The starting design was a 93-residue minibinder against GDP-L-fucose synthase from flowering plants (Mesangiospermae).

Target sequence: MGDPSNGSALSFFSDKSAKIFVAGHRGLVGSAIVRKLHHLGFTNLVLRTHLELDLTRQNDVESFFATEKPRFVILAAAKVGGIHANNTYPADFISINLQIQTNVIDSSYRHGVSKLLFLGSSCIYPKFAPQPIPEDALLTGPLEPTNEWYAVAKIAGIKMCQAYRIQYNWDAISGMPTNLYGPNDNFHPENSHVLPALMRRFHEAKVKGAKEVVVWGLGVP

Starting sequence: SLQEELLKLLDKEVEIMNKFFKAFLKALKNAPKSERKKKIDEYTVIFFSLMKKAQMEVGDLGNLTDEQRELADDVHEKIIQRFFKIADEYENQ

The predicted pose of the binder on its target:
Amino acid sequence: MGDPSNGSALSFFSDKSAKIFVAGHRGLVGSAIVRKLHHLGFTNLVLRTHLELDLTRQNDVESFFATEKPRFVILAAAKVGGIHANNTYPADFISINLQIQTNVIDSSYRHGVSKLLFLGSSCIYPKFAPQPIPEDALLTGPLEPTNEWYAVAKIAGIKMCQAYRIQYNWDAISGMPTNLYGPNDNFHPENSHVLPALMRRFHEAKVKGAKEVVVWGLGVP
Amino acid sequence: SLQEELLKLLDKEVEIMNKFFKAFLKALKNAPKSERKKKIDEYTVIFFSLMKKAQMEVGDLGNLTDEQRELADDVHEKIIQRFFKIADEYENQ
Repeated sequence: MGDPSNGSALSFFSDKSAKIFVAGHRGLVGSAIVRKLHHLGFTNLVLRTHLELDLTRQNDVESFFATEKPRFVILAAAKVGGIHANNTYPADFISINLQIQTNVIDSSYRHGVSKLLFLGSSCIYPKFAPQPIPEDALLTGPLEPTNEWYAVAKIAGIKMCQAYRIQYNWDAISGMPTNLYGPNDNFHPENSHVLPALMRRFHEAKVKGAKEVVVWGLGVP
Repeated sequence: SLQEELLKLLDKEVEIMNKFFKAFLKALKNAPKSERKKKIDEYTVIFFSLMKKAQMEVGDLGNLTDEQRELADDVHEKIIQRFFKIADEYENQ
């Protein structure tokens, strides 16, 4: 018989019926997360395709959260593209990603989501940042030019999570899926460490504030 | 047209992934059971690199209609689920 405080830090892993919204579940990262959640025994996932829910439509996102009221949210949805797309359609990359992040984070807070994980990207840190990359390395140097518009949107999402934590004491953190980018890390798509590490980082970031972000190795060019 | 470019790109991506799956399945069938986890991990790195490139290539085409985006999402999702199904089958044996 445990007291409620003893179980609170671990309740996510023990409550397999908790409703979890995985935004962007059809993407590579989102699919890997859904697979891992299923392997861990979570049975109550809420998933929506873009046609079922366009995350850039604020009213539709608001209605979704008012109806479904998920307990946890993992935000993996983003507009992605390579160098050509970022150079050719910079407004789309910054605008669409900002809309997705703003709508999901704000509606999650207002509709009682207990925890939100926002997935960041390695391109948001200066290319010469020290390793492991601390969260306060954001904005300390130039971004990689080929991803600037996407990267700025992601930085804004991280800062939004930080601001909501500060103002509302709401459990919103950012994390990186360490094994899904670049040749520097040993990739594991099964990645038995991705979700548990992300959940530990949820807990650690709350306890330590926003001091650290889980980092991956950046290759030296 | 954009539609024609998308279909050509998706066909190329499927062709590349079919070659990947042939190599992956051959490597898994030839590996002793004690090495299957390691083989899955190695091919996973390759798979994620290929899929990330594939998703970026679709993004590079420009602004797709909702129908075109759904087509690309459906193709990519089927490829990803095929990889996970193979990995799960061989990992559990």

All structures here were predicted, and all changes in binding were computed from them rather than measured.

Helices 2 and 3 formed most of the binding face. Binder F48, M51 and I80 gathered around target L28, and D60 hydrogen-bonded to the backbone of target G82 and A85. Along helix 3, E70, D74 and E77 formed salt bridges with target R26, as did D88 and E91 with target R35. Each variant was made from the parent sequence, meaning the best binder so far.

## Variant 1

F48Y+M51N+G62A+E70I altered two residues lying against target L28, a glycine grazing target Y89 and an acid paired with target R26. Relative to the parent sequence, it was predicted to disfavor complex formation strongly. No reliable pose emerged, so the cause was unclear, though added polarity around the leucine or the missing acid may have contributed.

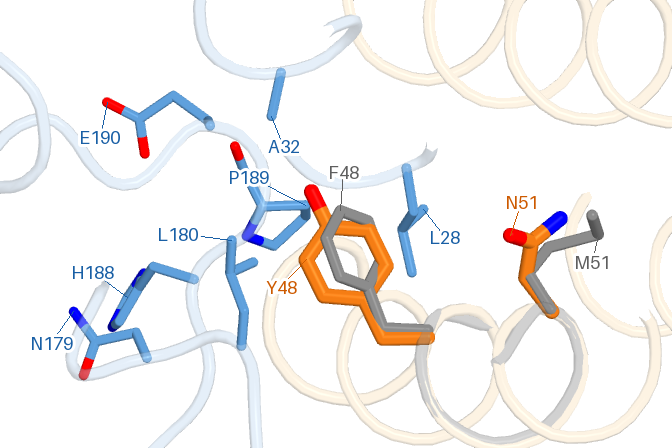
F48Y+M51N overlaid on the parent pose near target L28 and A32, with old side chains gray, new ones orange and target residues blue. Here and below, any dashes link polar atoms that lie close in one sampled model; only those that persist from model to model count as bonds in the text.

## Variant 2

In K37E+G59K+F84Y, K37 had lacked a steady partner, G59 had grazed target V80, G81 and A85, and F84 had rested on target S31, A32 and R35. The variant was predicted to engage the target far less strongly than the parent sequence. Its placement was uncertain; the lysine or the added hydroxyl may have lacked room.

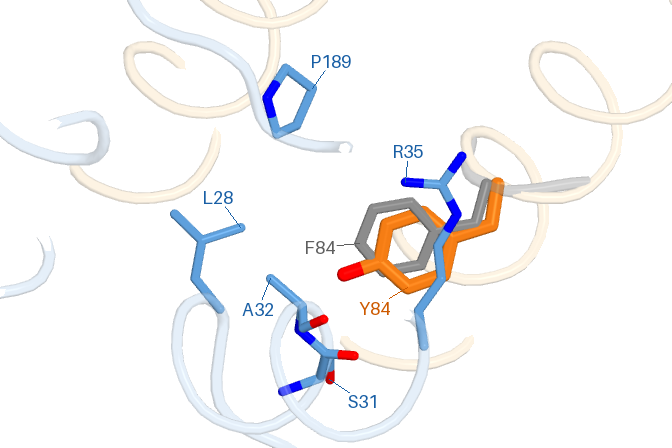
F84Y overlaid on the parent pose near target S31, A32 and R35.

## Variant 3

D74Q+I80N+E91K replaced acids paired with target R26 and R35 and an isoleucine against target L28. If tested, it was expected to come out about level with the parent sequence, which was kept. In a shifted pose, Q74 and N80 made only glancing contact, and K91 sat near the like charge of target R35. Binder F47 picked up target L28, perhaps compensating.

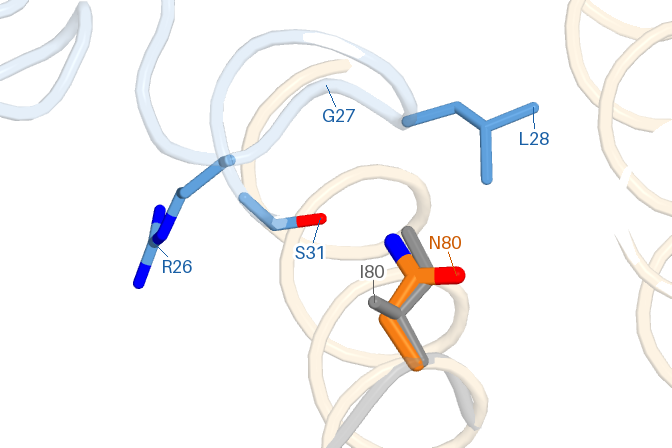
I80N near target R26, L28 and S31, with the parent overlaid on the new pose.

## Variant 4

F48W+K52Q+D73S changed the ring against target L28, A32, L180 and P189, a lysine against target Y181 and an aspartate grazing target R26. The computed effect on binding was very unfavorable. The complex could not be placed reliably; tryptophan may have been too bulky, but its effect was not isolated.

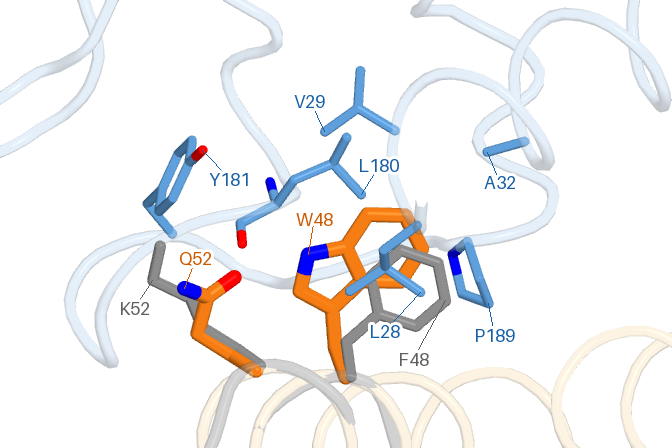
F48W+K52Q overlaid on the parent pose near target L28, L180 and Y181.

## Variant 5

In V45A+F84V+D88P, V45 had grazed target F187, F84 had covered target S31, A32 and R35, and D88 had bonded to target R35 and H39. Predicted binding dropped sharply, leaving no dependable pose. Valine covers less surface than phenylalanine, and proline removes the charge and can distort a helix, so either could have contributed.

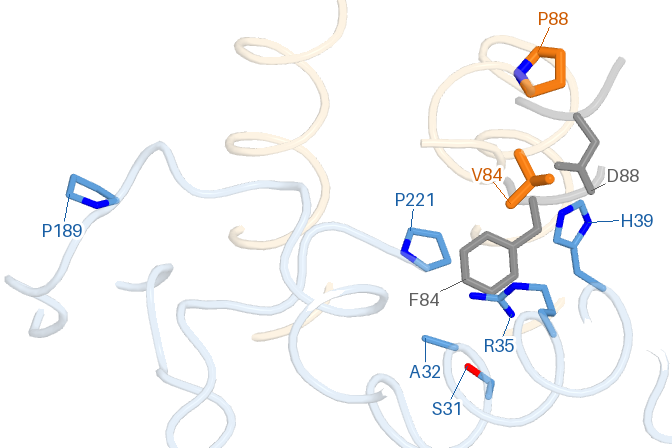
F84V+D88P near target S31, A32, R35 and H39.

## Variant 6

T44S removed a methyl group from a helix 2 residue lying against target H188. Following this mutation, the binder was predicted to bind more strongly, and it became the parent sequence. S44 met target P189 instead, while binder K52 left target Y181. The smaller side chain may have fitted this target loop more easily.

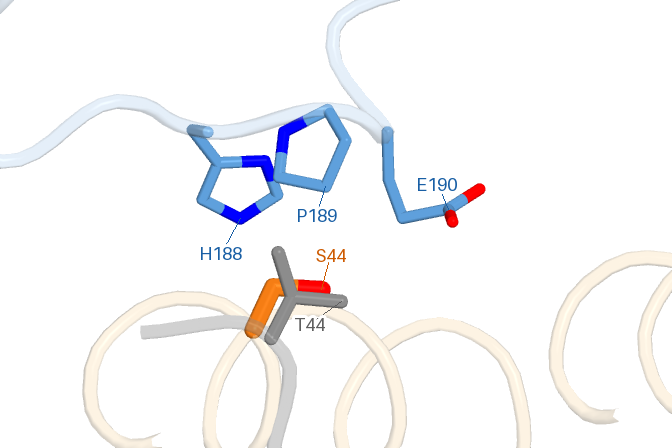
T44S beside target H188, P189 and E190.

## Variant 7

In M56F+G62Y+D74T+A87L, M56 had lain on target G81 and G82, D74 had paired with target R26, and G62 and A87 had made only marginal contacts. The mutations were predicted to favor complex formation, and all were carried forward. As the pose shifted, F56 added target V80 and V220, Y62 met target Y89, and L87 met target R35. T74 hydrogen-bonded to target R26. Broader packing probably helped, though no mutation could be credited alone.

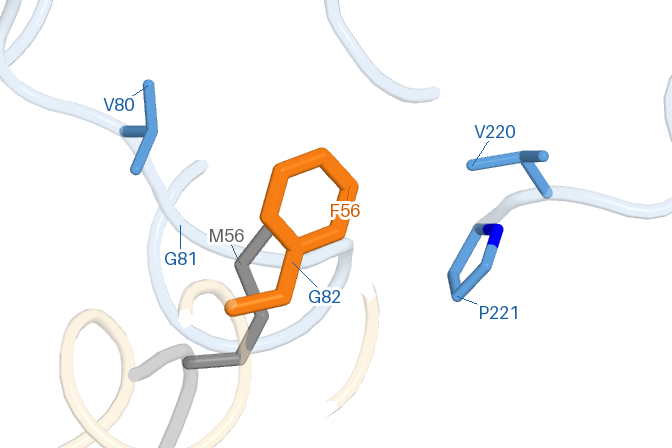
M56F beside target V80, G81, G82 and V220.

## Variant 8

F56T+Y62M+E70Y+E91W replaced both newly added rings and acids paired with target R26 and R35. In the model, it engaged the target far less strongly than the parent sequence. The pose moved, T56 retained only target G81, both salt bridges disappeared, and D60 lost its bond to target A85. These losses apparently outweighed the wider contacts of M62 around target Y89.

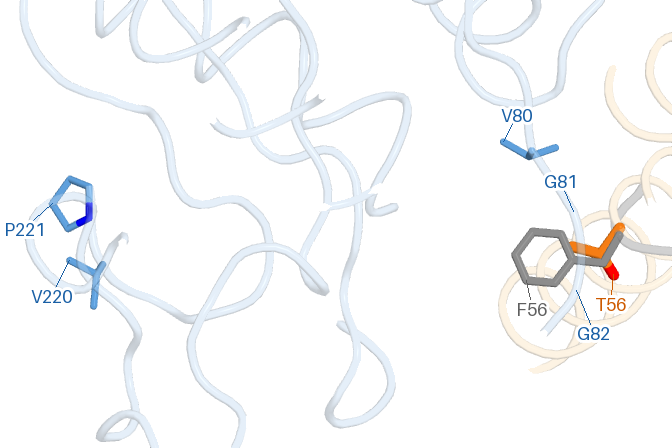
F56T beside target V80, G81, G82 and V220.

## Variant 9

K52Q neutralized a helix 2 lysine that now only brushed target L28. It was predicted to come out behind the parent sequence. In a shifted pose, Q52 grazed target L28, G217 and L218; such faint contacts did not explain the loss.

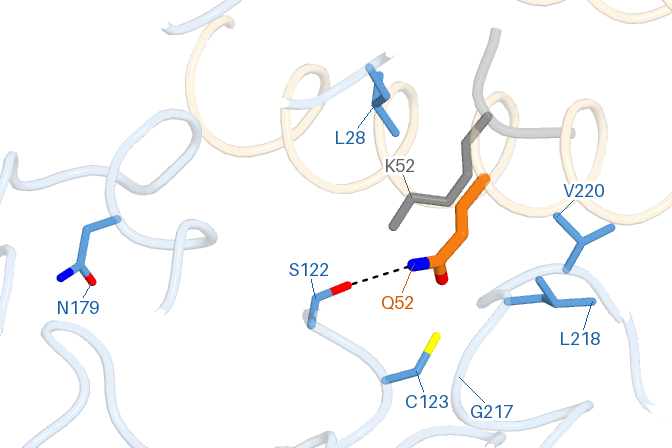
K52Q near target L28, G217 and L218.

## Variant 10

S44T+K52Q+Y62G+R69Q changed residues grazing target Y181 and L28, the ring against target Y89 and an arginine hydrogen-bonded to target H50. Its computed effect on binding was strongly unfavorable, with no trustworthy pose. A loss was plausible, since it reversed the helpful T44S and included K52Q, already unfavorable alone.

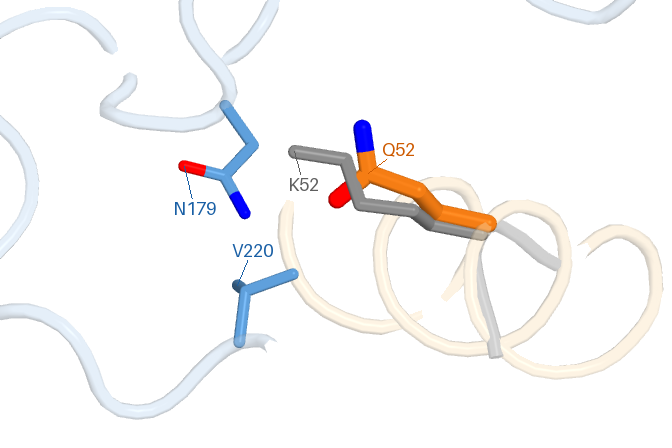
K52Q overlaid on the parent pose near target N179 and V220.

## Variant 11

E70D shortened a helix 3 acid that paired with target R26 and touched target L51. Predicted binding stayed about level, and the parent sequence was kept. D70 preserved both contacts, while D66 shifted its packing from target L51 to H50. Either acid seemed long enough to reach the arginine.

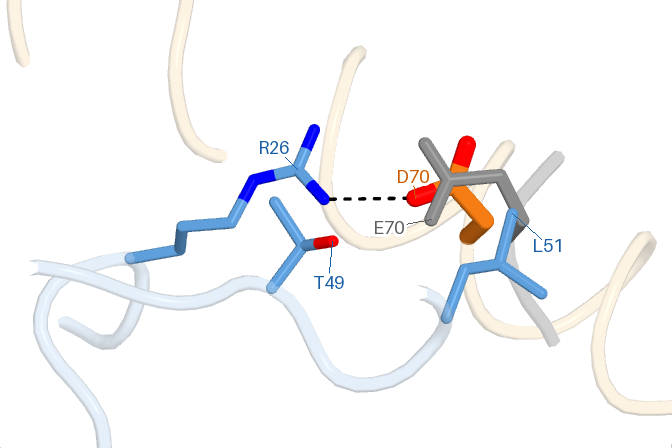
E70D beside target R26, T49 and L51.

## Variant 12

In K37F+F48W+E70L+F84Y, the old residues had respectively grazed target P183, touched target L28, paired with target R26 and covered target S31, A32 and R35. Following these mutations, the binder was predicted to bind far more weakly and could not be placed with confidence. Enlarged rings and a missing acid were again possible causes.

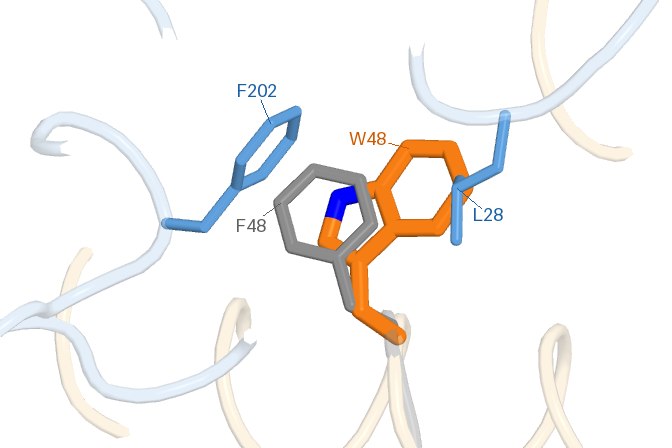
F48W overlaid on the parent pose near target L28 and F202.

## Variant 13

D41E+F48V+E70D lengthened an acid against target P183, removed the ring against target L28 and shortened a partner of target R26. It was predicted to favor complex formation and became the parent sequence. The binder shifted, bringing V48 and F47 onto target Y181, while K37 and I40 joined E41 at target P183. D70 kept its salt bridge. Since E70D alone was neutral, the gain probably involved the other mutations, perhaps because valine let helix 2 settle differently.

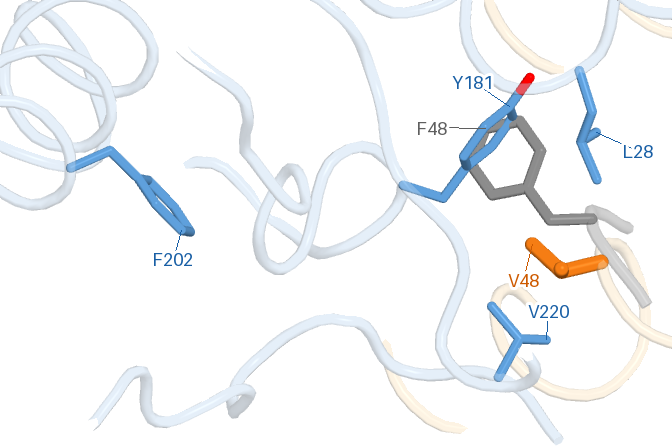
F48V near target L28, Y181 and F202.

## Variant 14

In E41D+D73G+E91Q, E41 had touched target P183, D73 had leaned on target R26, and E91 had bonded to target R35 and the backbone of target N184. Modelled engagement was far weaker than for the parent sequence. D41 kept its contact, but G73 scarcely reached its partner, and Q91 made only a hydrogen bond to target R35. The lost salt bridge or glycine's poor helix propensity may have been responsible.

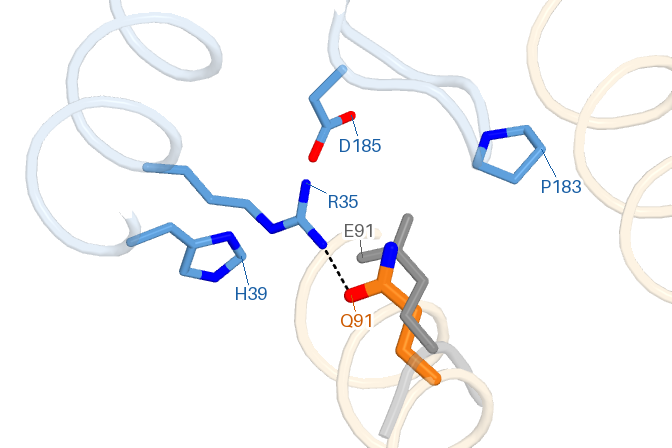
E91Q near target R35, H39 and D185, with the parent overlaid on the new pose.

## Variant 15

D66Q replaced a helix 3 aspartate that touched and hydrogen-bonded to target H50. If tested, it was expected to fall far behind the parent sequence. Q66 bonded to target D54 instead, and the pose moved. This single mutation suggested that the short acid helped position the binder against the histidine.

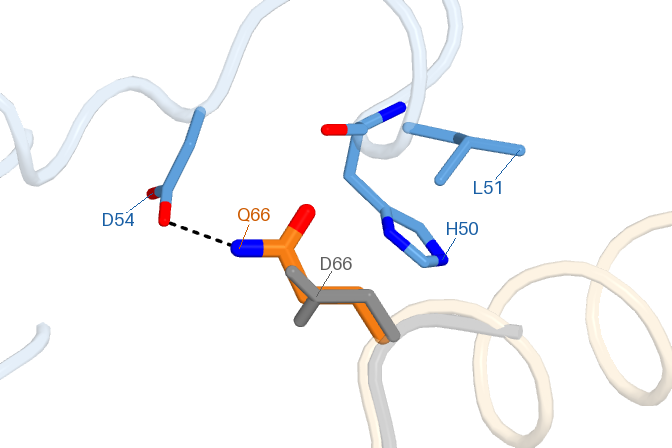
D66Q near target H50, L51 and D54, with the parent overlaid on the new pose.

## Variant 16

E41R+D60W+D70G+D73E changed an acid against target P183, one bonded to the backbone of target G82 and A85, and two beside target R26. The computed effect on binding was highly unfavorable, and the pose was unresolved. Tryptophan cannot accept hydrogen bonds as aspartate does, and glycine cannot form a salt bridge, so either may have hurt.

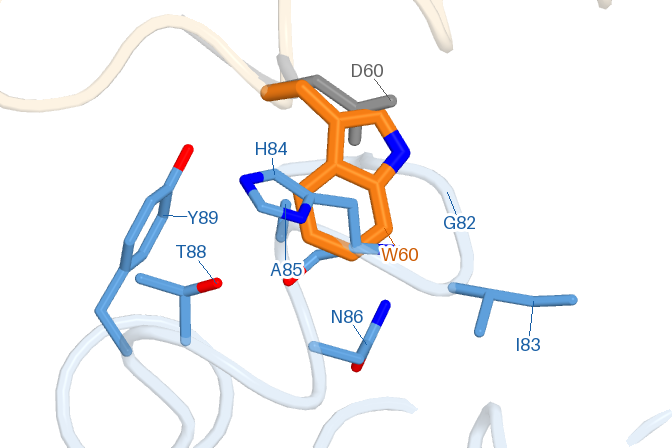
D60W overlaid on the parent pose near target G82, H84 and A85.

## Variant 17

K52V+D73T+E91R altered residues resting on target V220 and R26, along with the acid bonded to target R35 and N184. Predicted binding dropped steeply. In a shifted pose, V52 met target F202, T73 stayed on target R26, and R91 hydrogen-bonded to target H39 and paired with target D185. The new contacts apparently did not make up for the old ones.

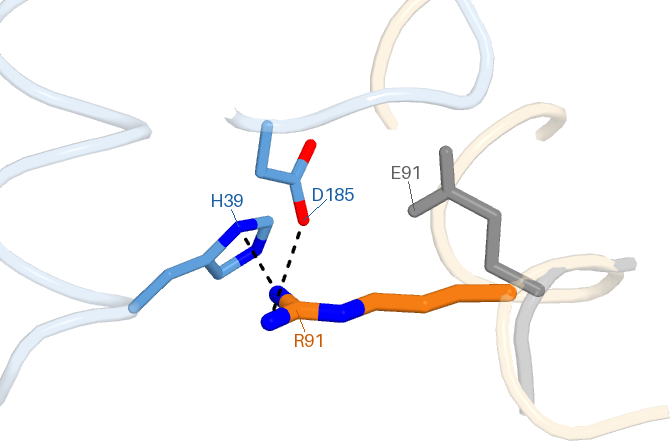
E91R near target H39 and D185, with the parent overlaid on the new pose.

## The final design

Variant 13 was the best overall, carrying D41E+T44S+F48V+M56F+G62Y+E70D+D74T+A87L. Its predicted binding was far better than the starting design's, and its interface was modelled with confidence.

Final sequence: SLQEELLKLLDKEVEIMNKFFKAFLKALKNAPKSERKKKIEEYSVIFVSLMKKAQFEVGDLYNLTDEQRDLADTVHEKIIQRFFKILDEYENQ

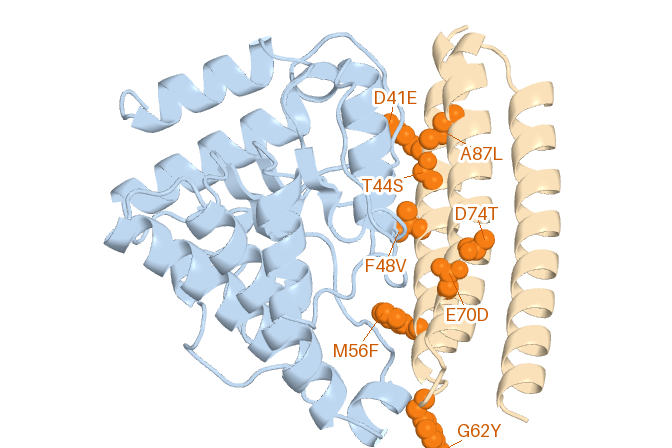
The final complex, with the target pale blue, the binder pale orange and side chains that differ from the start as orange spheres.

## What this target wants

The predictions favored acids at the binder's polar contacts: D60 at the backbone of target G82 and A85, D66 at target H50, D70 and E77 at target R26, and D88 and E91 at target R35. The evidence was most direct for D66. Position 70 accepted either acid and position 74 a neutral polar residue. Replacing E91 was tolerated in one early combination but accompanied large losses later.

For packing, they favored aromatic F56 and Y62 against target G81, G82 and Y89, and F84 and L87 near target R35. Small S44 and V48 suited the face against target Y181, and lysine was preferred to glutamine at 52. Among the gains, only T44S was isolated.

The predictions argued against D66Q and K52Q. Less certainly, because these came only in combinations, they also disfavored larger rings at 48, replacing F84 or D60, removing the acid at 70, and putting glycine or proline in helix 3.